Interviewer: What is the target?

Designer: It is a Hedgehog/Intein (Hint) domain-containing protein from Alphaproteobacteria, possibly just one domain of it. The site is a patch of strands and loops, largely hydrophobic with some charged residues.

Interviewer: The target's sequence is: MPILDIFDDHHNGLTGPICGGFDVTPDDATDLPQMTRGVMVGSVGDVAVVLKSGDAITLPALSPGVIYPVRITRVLATGTTASGIKGLI

The starting binder, a 91-residue miniprotein, is: SRVYIYEIGNYTVKLEISVMPKFKMVLIKARRKGDTDEAGWVQIGGLFVESDYEETLELALEFVEPYKKLDPELYEVMKKAIELAIELVKQ

Modelled complex:
């Protein structure tokens, strides 16, 4: 199974902050720089999040190589066991 | 959780659906058609759906769109699996 290939971003992010993604440091107190449209992980694990709705949930057992389409505003340190987390916009 | 098995193109696709208190989860796994090895399942997608099924579908399809050029066979499998998964979680 191929690892997710980097999409062509010549349209949206070549000269400034990437519209496609950013690294996430889980933090119980700090919102992400932008609400995501997707999330990825670098290691298998759980990702505790705050959704667009404001609900806090744990996304269980996320797998590297998969893009999870989800609108989130925060990744919590408490409850997150995955590493290498990326937010996609 | 419920498990649904489909044959799509040259793959067998397994949709594992779990209903959680605040969202529904679908794990989308595939292996080659005819393969019976349990270690052969590879996760090719995942969905976390609260209540906006159409937004989730749109986002999921946007994220797999690049496979249309890179691996057209896998793209069609991913697209069909996502569409089936959304229909199943609506029920």
């Amino acid at each position: 199974m191929p690892i997710l290939d980097i999409f062509d971003d010549h349209h949206n992010g070549l000269t400034g902050p990437i519209c496609g993604g950013f690294d996430v440091t889980p933090d119980d107190a700090t919102d992400l720089p932008q609400m995501t449209r997707g999330v990825m992980v670098g290691s298998v694990g759980d990702v505790a999040v705050v959704l667009k709705s404001g609900d806090a949930i744990t996304l269980p057992a996320l797998s590297p190589g998969v893009i999870y389409p989800v609108r989130i505003t925060r990744v919590l340190a408490t409850g997150t066991t995955a590493s290498g987390i990326k937010g996609l916009i | 959780s419920r498990v649904y098995i489909y044959e799509i193109g040259n793959y067998t696709v397994k949709l594992e659906i779990s209903v959680m208190p605040k969202f529904k989860m679908v794990l989308i796994k595939a292996r080659r058609k005819g393969d019976t090895d349990e270690a052969g399942w590879v996760q090719i997608g995942g969905l976390f759906v609260e209540s906006d099924y159409e937004e989730t579908l749109e986002l999921a399809l946007e994220f797999v769109e690049p496979y249309k050029k890179l691996d057209p066979e896998l793209y069609e499998v991913m697209k069909k699996a996502i569409e089936l998964a959304i229909e199943l979680v609506k029920q």

How do they meet?

Designer: The binder uses its third and fourth strands, nearby loops and first helix. All structures and binding changes here come from prediction, with nothing measured in a lab.

Interviewer: Edits are always to the binder. What happens with p.Lys22Arg, p.Gly45Phe and p.Leu59Trp?

Designer: This mutant is computed to be strongly unfavorable, with no reliable pose. In the starting binder, Lys22 pairs with target Asp55, Gly45 grazes target Val66, and Leu59 rests on target Arg37 and Arg71. The larger side chains may crowd the interface, but their effects can't be separated.

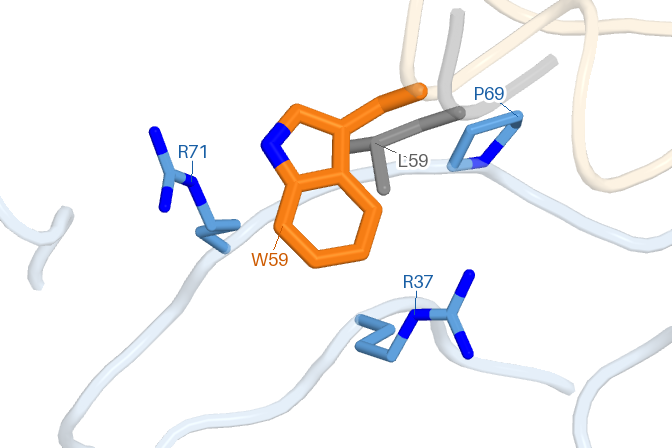
p.Leu59Trp beside target Arg37, Pro69 and Arg71, with the old side chain gray, the new one orange and target residues blue. Only one of the repeated predictions is pictured each time, with dashes for its possible hydrogen bonds; the text counts only contacts that most of the models share.

Interviewer: And p.Gly45Phe with p.Leu47Val and p.Phe63Asn?

Designer: Again the set is computed to be strongly unfavorable, and its placement is uncertain. Binder Leu47 normally touches target Pro69, while Phe63 lies against target Arg37, Gly38, Ile67, Pro69 and Leu88. Small, polar asparagine seems ill suited to that mostly greasy patch, though the other edits may contribute.

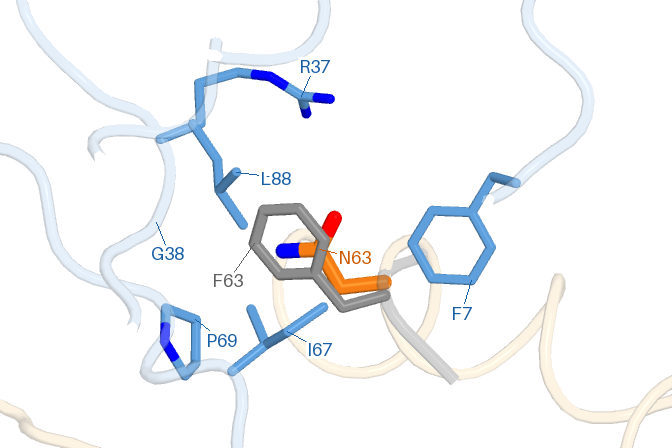
p.Phe63Asn overlaid on the earlier pose, near target Arg37, Ile67, Pro69 and Leu88.

Interviewer: What about p.Ile44Met alone?

Designer: It is computed to be highly unfavorable, leaving no dependable pose. Binder Ile44 only brushes target Val66, so contacts explain little. Its branched side chain may help hold the fourth strand in shape.

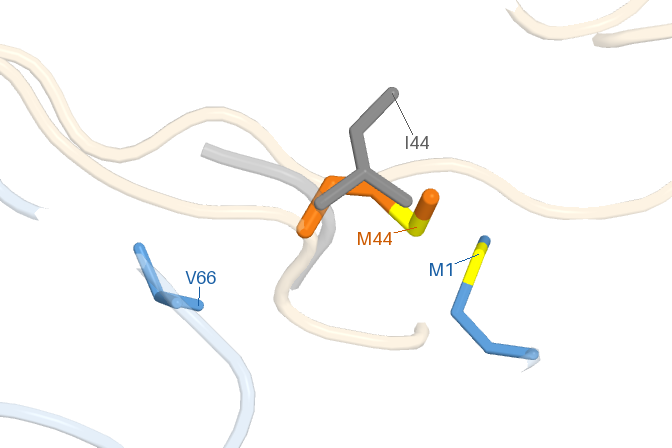
p.Ile44Met overlaid on the earlier pose, near target Met1 and Val66.

Interviewer: How does p.Phe63Tyr fare?

Designer: That edit is computed to be unfavorable, and the pose becomes uncertain. Tyrosine adds just a hydroxyl, which may be hard to accommodate near target Ile67, Pro69 and Leu88 without a hydrogen-bond partner.

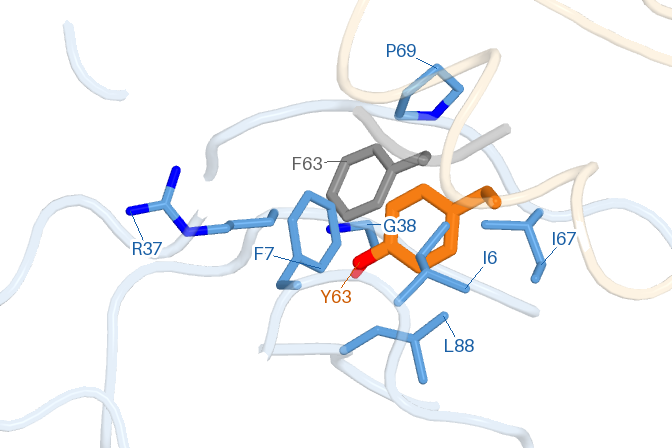
p.Phe63Tyr among target Phe7, Arg37, Ile67, Pro69 and Leu88.

Interviewer: Suppose p.Phe63Tyr comes with p.Val42Ile and p.Leu47Ile?

Designer: The combination is also computed to be unfavorable. The binder docks differently, with Tyr63 against target Met1 and Ile18, away from the phenylalanine's partners. Binder Ile47 only skims target Pro69, and position 42 makes no lasting contact either way.

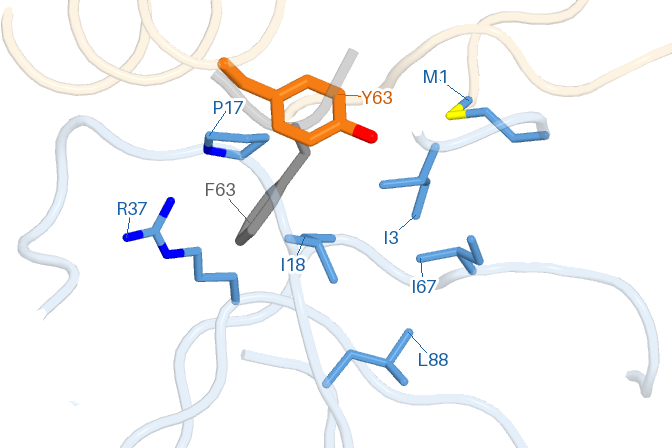
p.Phe63Tyr with target Met1, Ile18, Arg37 and Ile67.

Interviewer: What of p.Leu59Arg, p.Tyr67Phe and p.Leu70Thr?

Designer: Together they are computed to be strongly unfavorable, without a trustworthy pose. Of these binder residues, only Leu59 had steady contacts. Arginine there would face target Arg37 and Arg71, so repulsion is plausible, though not isolated.

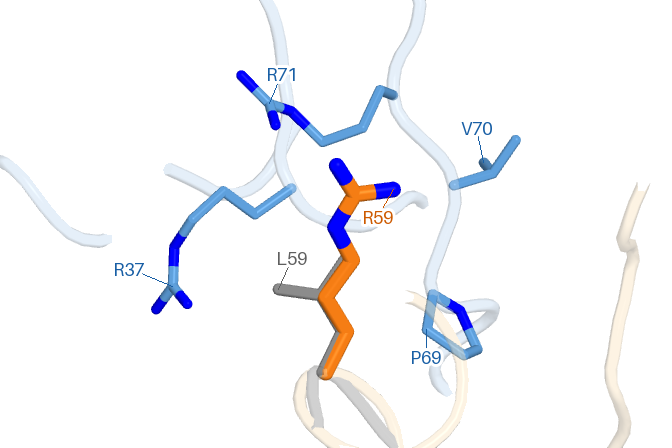
p.Leu59Arg overlaid on the earlier pose, near target Arg37, Pro69 and Arg71.

Interviewer: And p.Met78Arg?

Designer: This one is computed to be strongly favorable and becomes the running best. Position 78, in the binder's second helix, has no steady target contact before or after. The pose shifts, and binder Gln43 gains a hydrogen bond to the backbone of target Ala61 and packing against target Tyr68. The effect appears indirect.

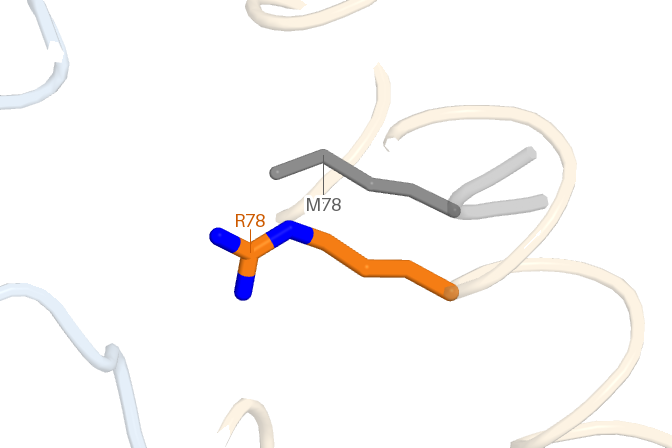
p.Met78Arg, with no target residue close enough to draw.

Interviewer: What does adding p.Ile5Thr, p.Leu74Met and p.Lys79Arg do?

Designer: The trio is computed to be favorable, so all three join the running best. None touches the target steadily. Binder Gln43 trades its new contacts for a hydrogen bond to target Ser63 and packing on target Val66. Binder Glu55 gains a salt bridge to target Lys52, while binder Lys22 loses its own to target Asp55. Which edit matters is unclear.

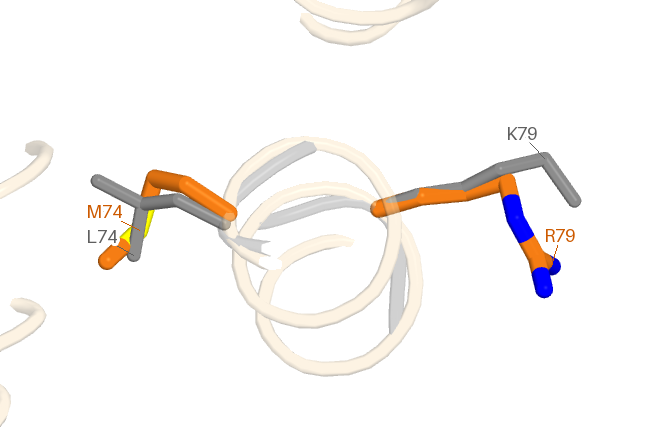
p.Leu74Met and p.Lys79Arg, with the old binder overlaid on the new pose and no target residue close enough to draw.

Interviewer: How about p.Gly45Glu?

Designer: It is computed to be strongly unfavorable, and no convincing pose emerges. Binder Gly45 sits just off target Val66. There may be too little room there for a side chain, which would also fit the mutants carrying phenylalanine.

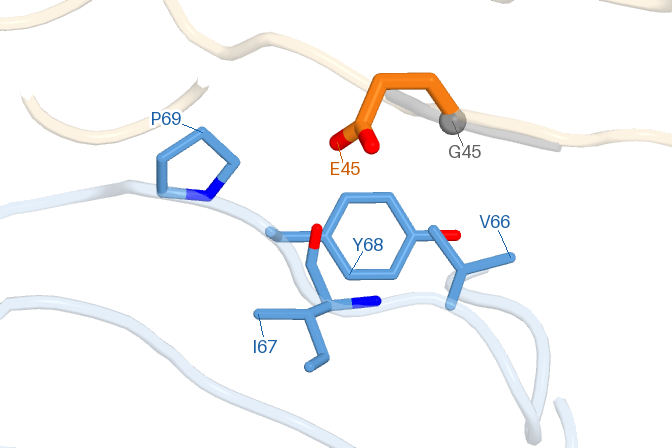
p.Gly45Glu overlaid on the earlier pose, beside target Val66, Ile67, Tyr68 and Pro69.

Interviewer: Take p.Glu50Lys, p.Glu55Asn and p.Phe63Met.

Designer: This mutant is computed to be very unfavorable, with its docking unresolved. Binder Glu50 had touched target Leu51 and hydrogen-bonded to target Ser53. Neutral asparagine cannot keep binder Glu55's salt bridges to target Lys52 and Arg71, and methionine lacks Phe63's flat ring. Any of these could matter.

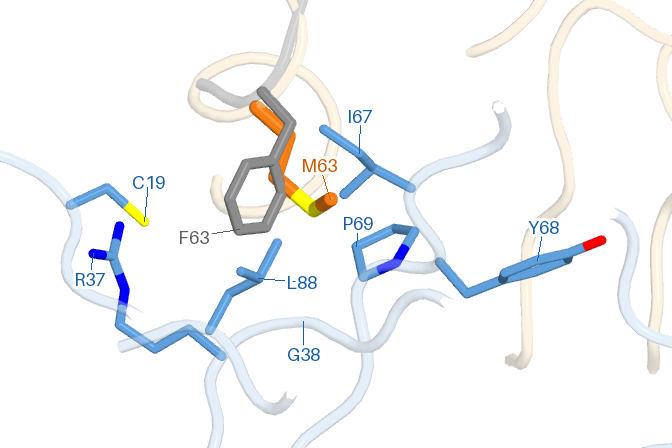
p.Phe63Met overlaid on the earlier pose, near target Cys19, Arg37, Ile67 and Pro69.

Interviewer: And p.Phe23Pro?

Designer: Proline there is computed to be unfavorable. It keeps the phenylalanine's contact with target Ile57 and adds target Leu51, but the pose shifts. Lacking a backbone amide hydrogen, it may disturb the binder's third strand.

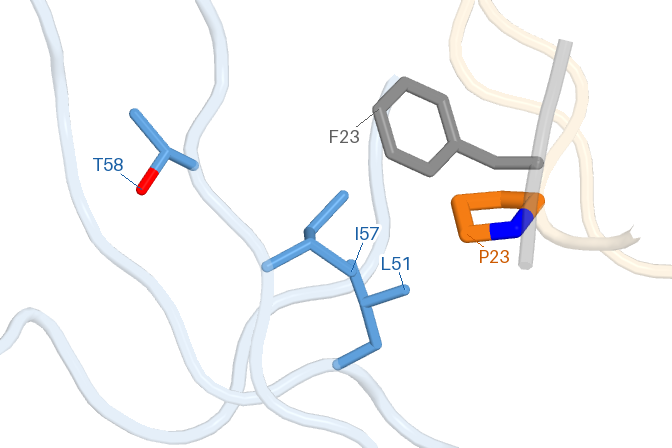
p.Phe23Pro beside target Leu51, Ile57 and Thr58.

Interviewer: What happens with p.Lys22Arg, p.Phe48Leu and p.Ala60Gly?

Designer: The three are computed to be strongly unfavorable. Binder Phe48 had covered target Leu59, Pro60, Leu62 and Tyr68; in a shifted pose, leucine meets target Leu51, Ile57 and Val70 instead. Binder Gly60 hardly reaches target Pro69, where alanine packed. Binder Arg22 forms a salt bridge with target Asp55, apparently too little to compensate.

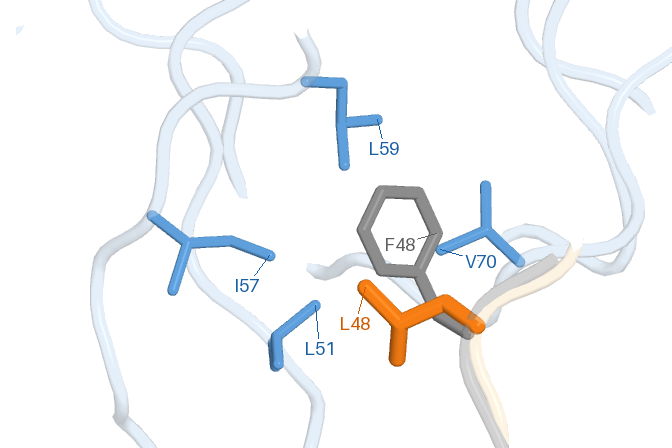
p.Phe48Leu, with the old binder overlaid on the new pose, near target Leu51, Ile57, Leu59 and Val70.

Interviewer: And p.Leu27Pro, p.Glu50Phe and p.Val89Ala?

Designer: These are computed to be favorable and are carried into the running best. Binder Glu50 sat near the like charge of target Asp55. Phenylalanine gives up the hydrogen bond to target Ser53 but removes that repulsion and covers target Leu51, Ile57 and Val70. Binder Phe23 also gains target Leu59, while Phe48 loses target Pro60. Positions 27 and 89 make no steady contact, so Phe50 is a tempting explanation, though it isn't tested alone.

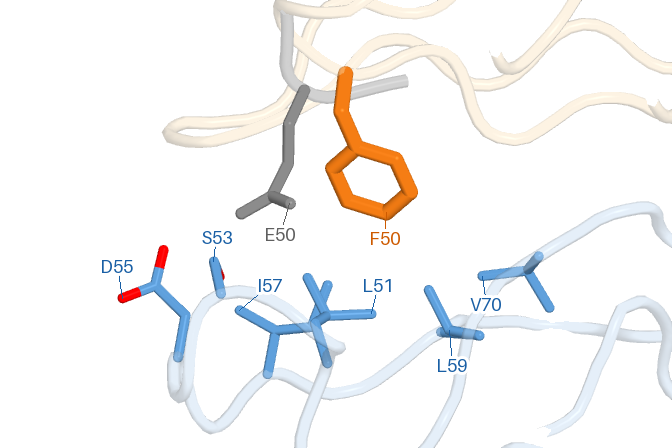
p.Glu50Phe among target Leu51, Ser53, Asp55, Ile57 and Val70.

Interviewer: How does p.Gly46Leu do?

Designer: It is computed to be highly unfavorable. Binder Gly46 lies lightly along target Val66 through Pro69. Leucine presses on target Tyr68 and the pose moves, costing binder Phe23 its contacts with target Leu59 and Pro60, and binder Gln43 its bond to target Ser63. The side chain probably acts as a wedge.

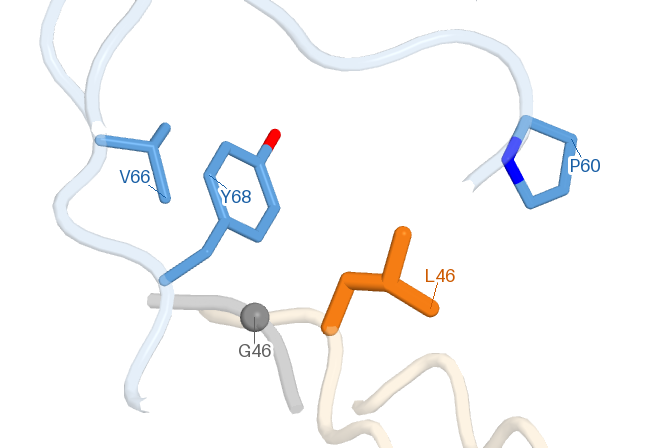
p.Gly46Leu near target Pro60, Val66 and Tyr68.

Interviewer: What about p.Glu62Asp, p.Phe63Leu and p.Tyr67Ile?

Designer: The set is computed to be about neutral and isn't kept. The shorter binder Asp62 touches target Thr15 instead of pairing with target Arg37, and binder Glu55 loses target Arg71. Binder Leu63 still meets target Ile67 and Pro69, plus Ile18, while position 67 stays out of steady contact. Leucine's hydrophobic bulk may suffice in this combination.

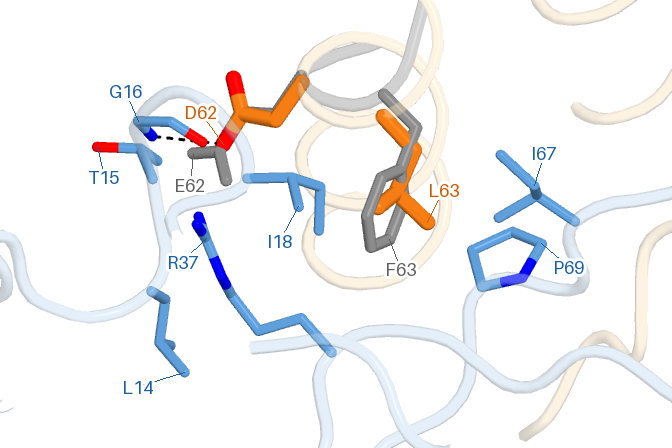
p.Phe63Leu and p.Glu62Asp near target Thr15, Ile18, Arg37, Ile67 and Pro69.

Interviewer: And p.Met25Tyr, p.Phe50Glu and p.Ala60Arg?

Designer: That mutant is computed to be strongly unfavorable and has no reliable pose. It returns an acid to the vicinity of target Asp55. It also adds bulk where binder Met25 meets target Pro60 and binder Ala60 meets target Pro69. Earlier designs dock with Glu50, so the added bulk probably contributes.

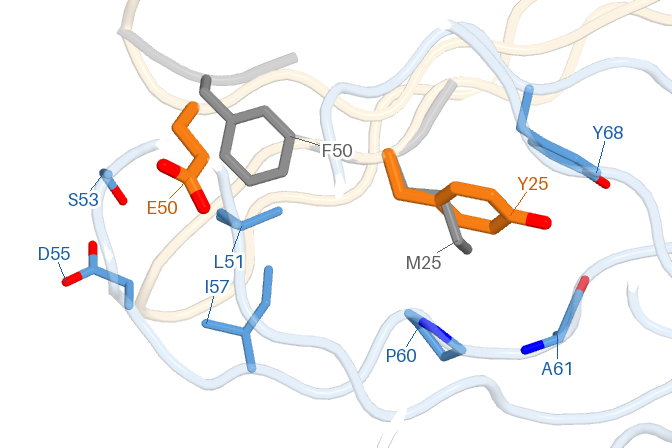
p.Met25Tyr and p.Phe50Glu overlaid on the earlier pose, near target Leu51, Asp55, Ile57 and Pro60.

Interviewer: What do p.Leu47Gln, p.Phe50Ile and p.Phe63Ala give?

Designer: They are computed to be very unfavorable. In a shifted pose, binder Gln47 scarcely touches target Pro69, binder Ile50 keeps only target Leu51, and binder Ala63 merely grazes target Ile18, Ile67 and Pro69. New contacts around target Thr15 to Pro17 don't seem to offset this thinner hydrophobic packing.

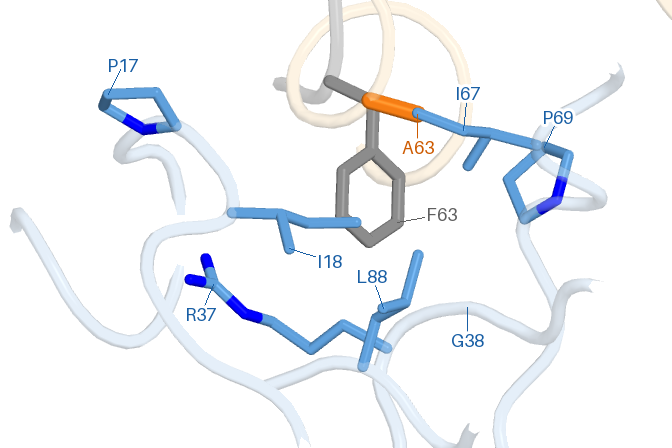
p.Phe63Ala near target Ile18, Arg37, Ile67, Pro69 and Leu88.

Interviewer: And p.Gly45Asp, p.Leu59Tyr and p.Tyr67Leu?

Designer: This set is computed to be strongly unfavorable. Binder Asp45 only brushes target Val66, binder Tyr59 keeps target Arg71 but swaps Arg37 for Pro69, and binder Leu67 makes no steady contact. The pose slips, separating binder Phe50 from target Val70 and binder Glu55 from target Lys52. Crowding at 45 or 59 could be responsible.

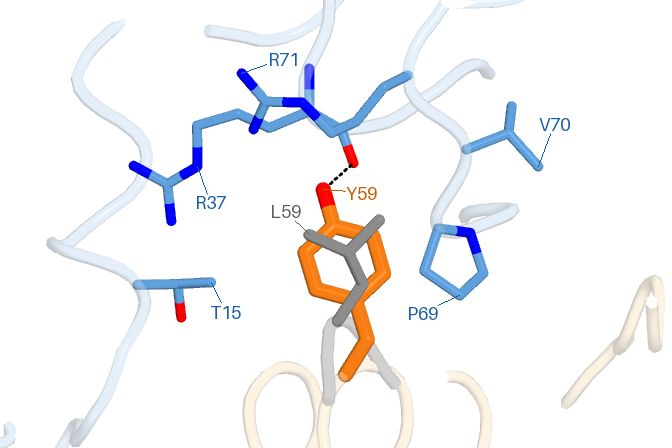
p.Leu59Tyr near target Arg37, Pro69 and Arg71.

Interviewer: Which design comes out best overall?

Designer: The one carrying p.Ile5Thr, p.Leu27Pro, p.Glu50Phe, p.Leu74Met, p.Met78Arg, p.Lys79Arg and p.Val89Ala. It is computed to be strongly favorable against the start, with a confidently predicted interface.

Its sequence is: SRVYTYEIGNYTVKLEISVMPKFKMVPIKARRKGDTDEAGWVQIGGLFVFSDYEETLELALEFVEPYKKLDPEMYEVRRKAIELAIELAKQ

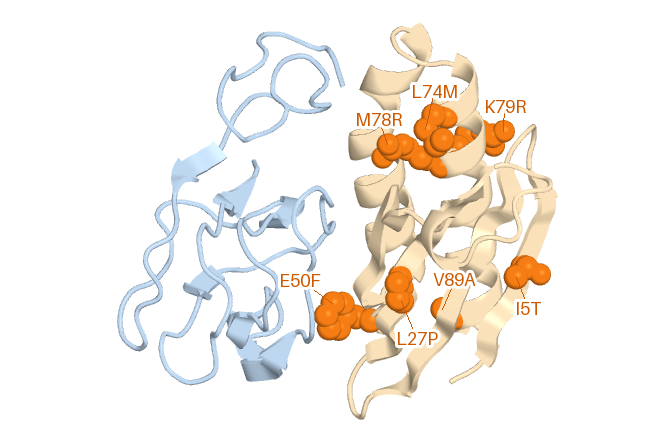
The whole final complex, with the target pale blue, the binder pale orange and side chains that differ from the start as orange spheres.

Interviewer: So what does this target want from a binder?

Designer: The predictions favor broad hydrophobic coverage. Binder Phe23, Phe48 and Phe50 cover the surface around target Leu51, Ile57, Leu59, Tyr68 and Val70. Binder Leu47, Ala60 and Phe63 surround target Pro69, with leucine tolerated at 63 in one combination. Around these, binder Glu55 pairs with target Lys52 and Arg71, binder Glu62 with target Arg37, and binder Lys22 with target Asp55. Binder Gln43 hydrogen-bonds to target Ser63 and Tyr68.

On the binder, the predictions also favor keeping Ile44, Gly45 and Gly46, and the indirectly acting Arg78. They argue against proline at 23 and tyrosine at 63. More tentatively, since those edits come in groups, they disfavor small or polar residues at 63, charge at 50, and bulky or positive replacements at 59 and 60.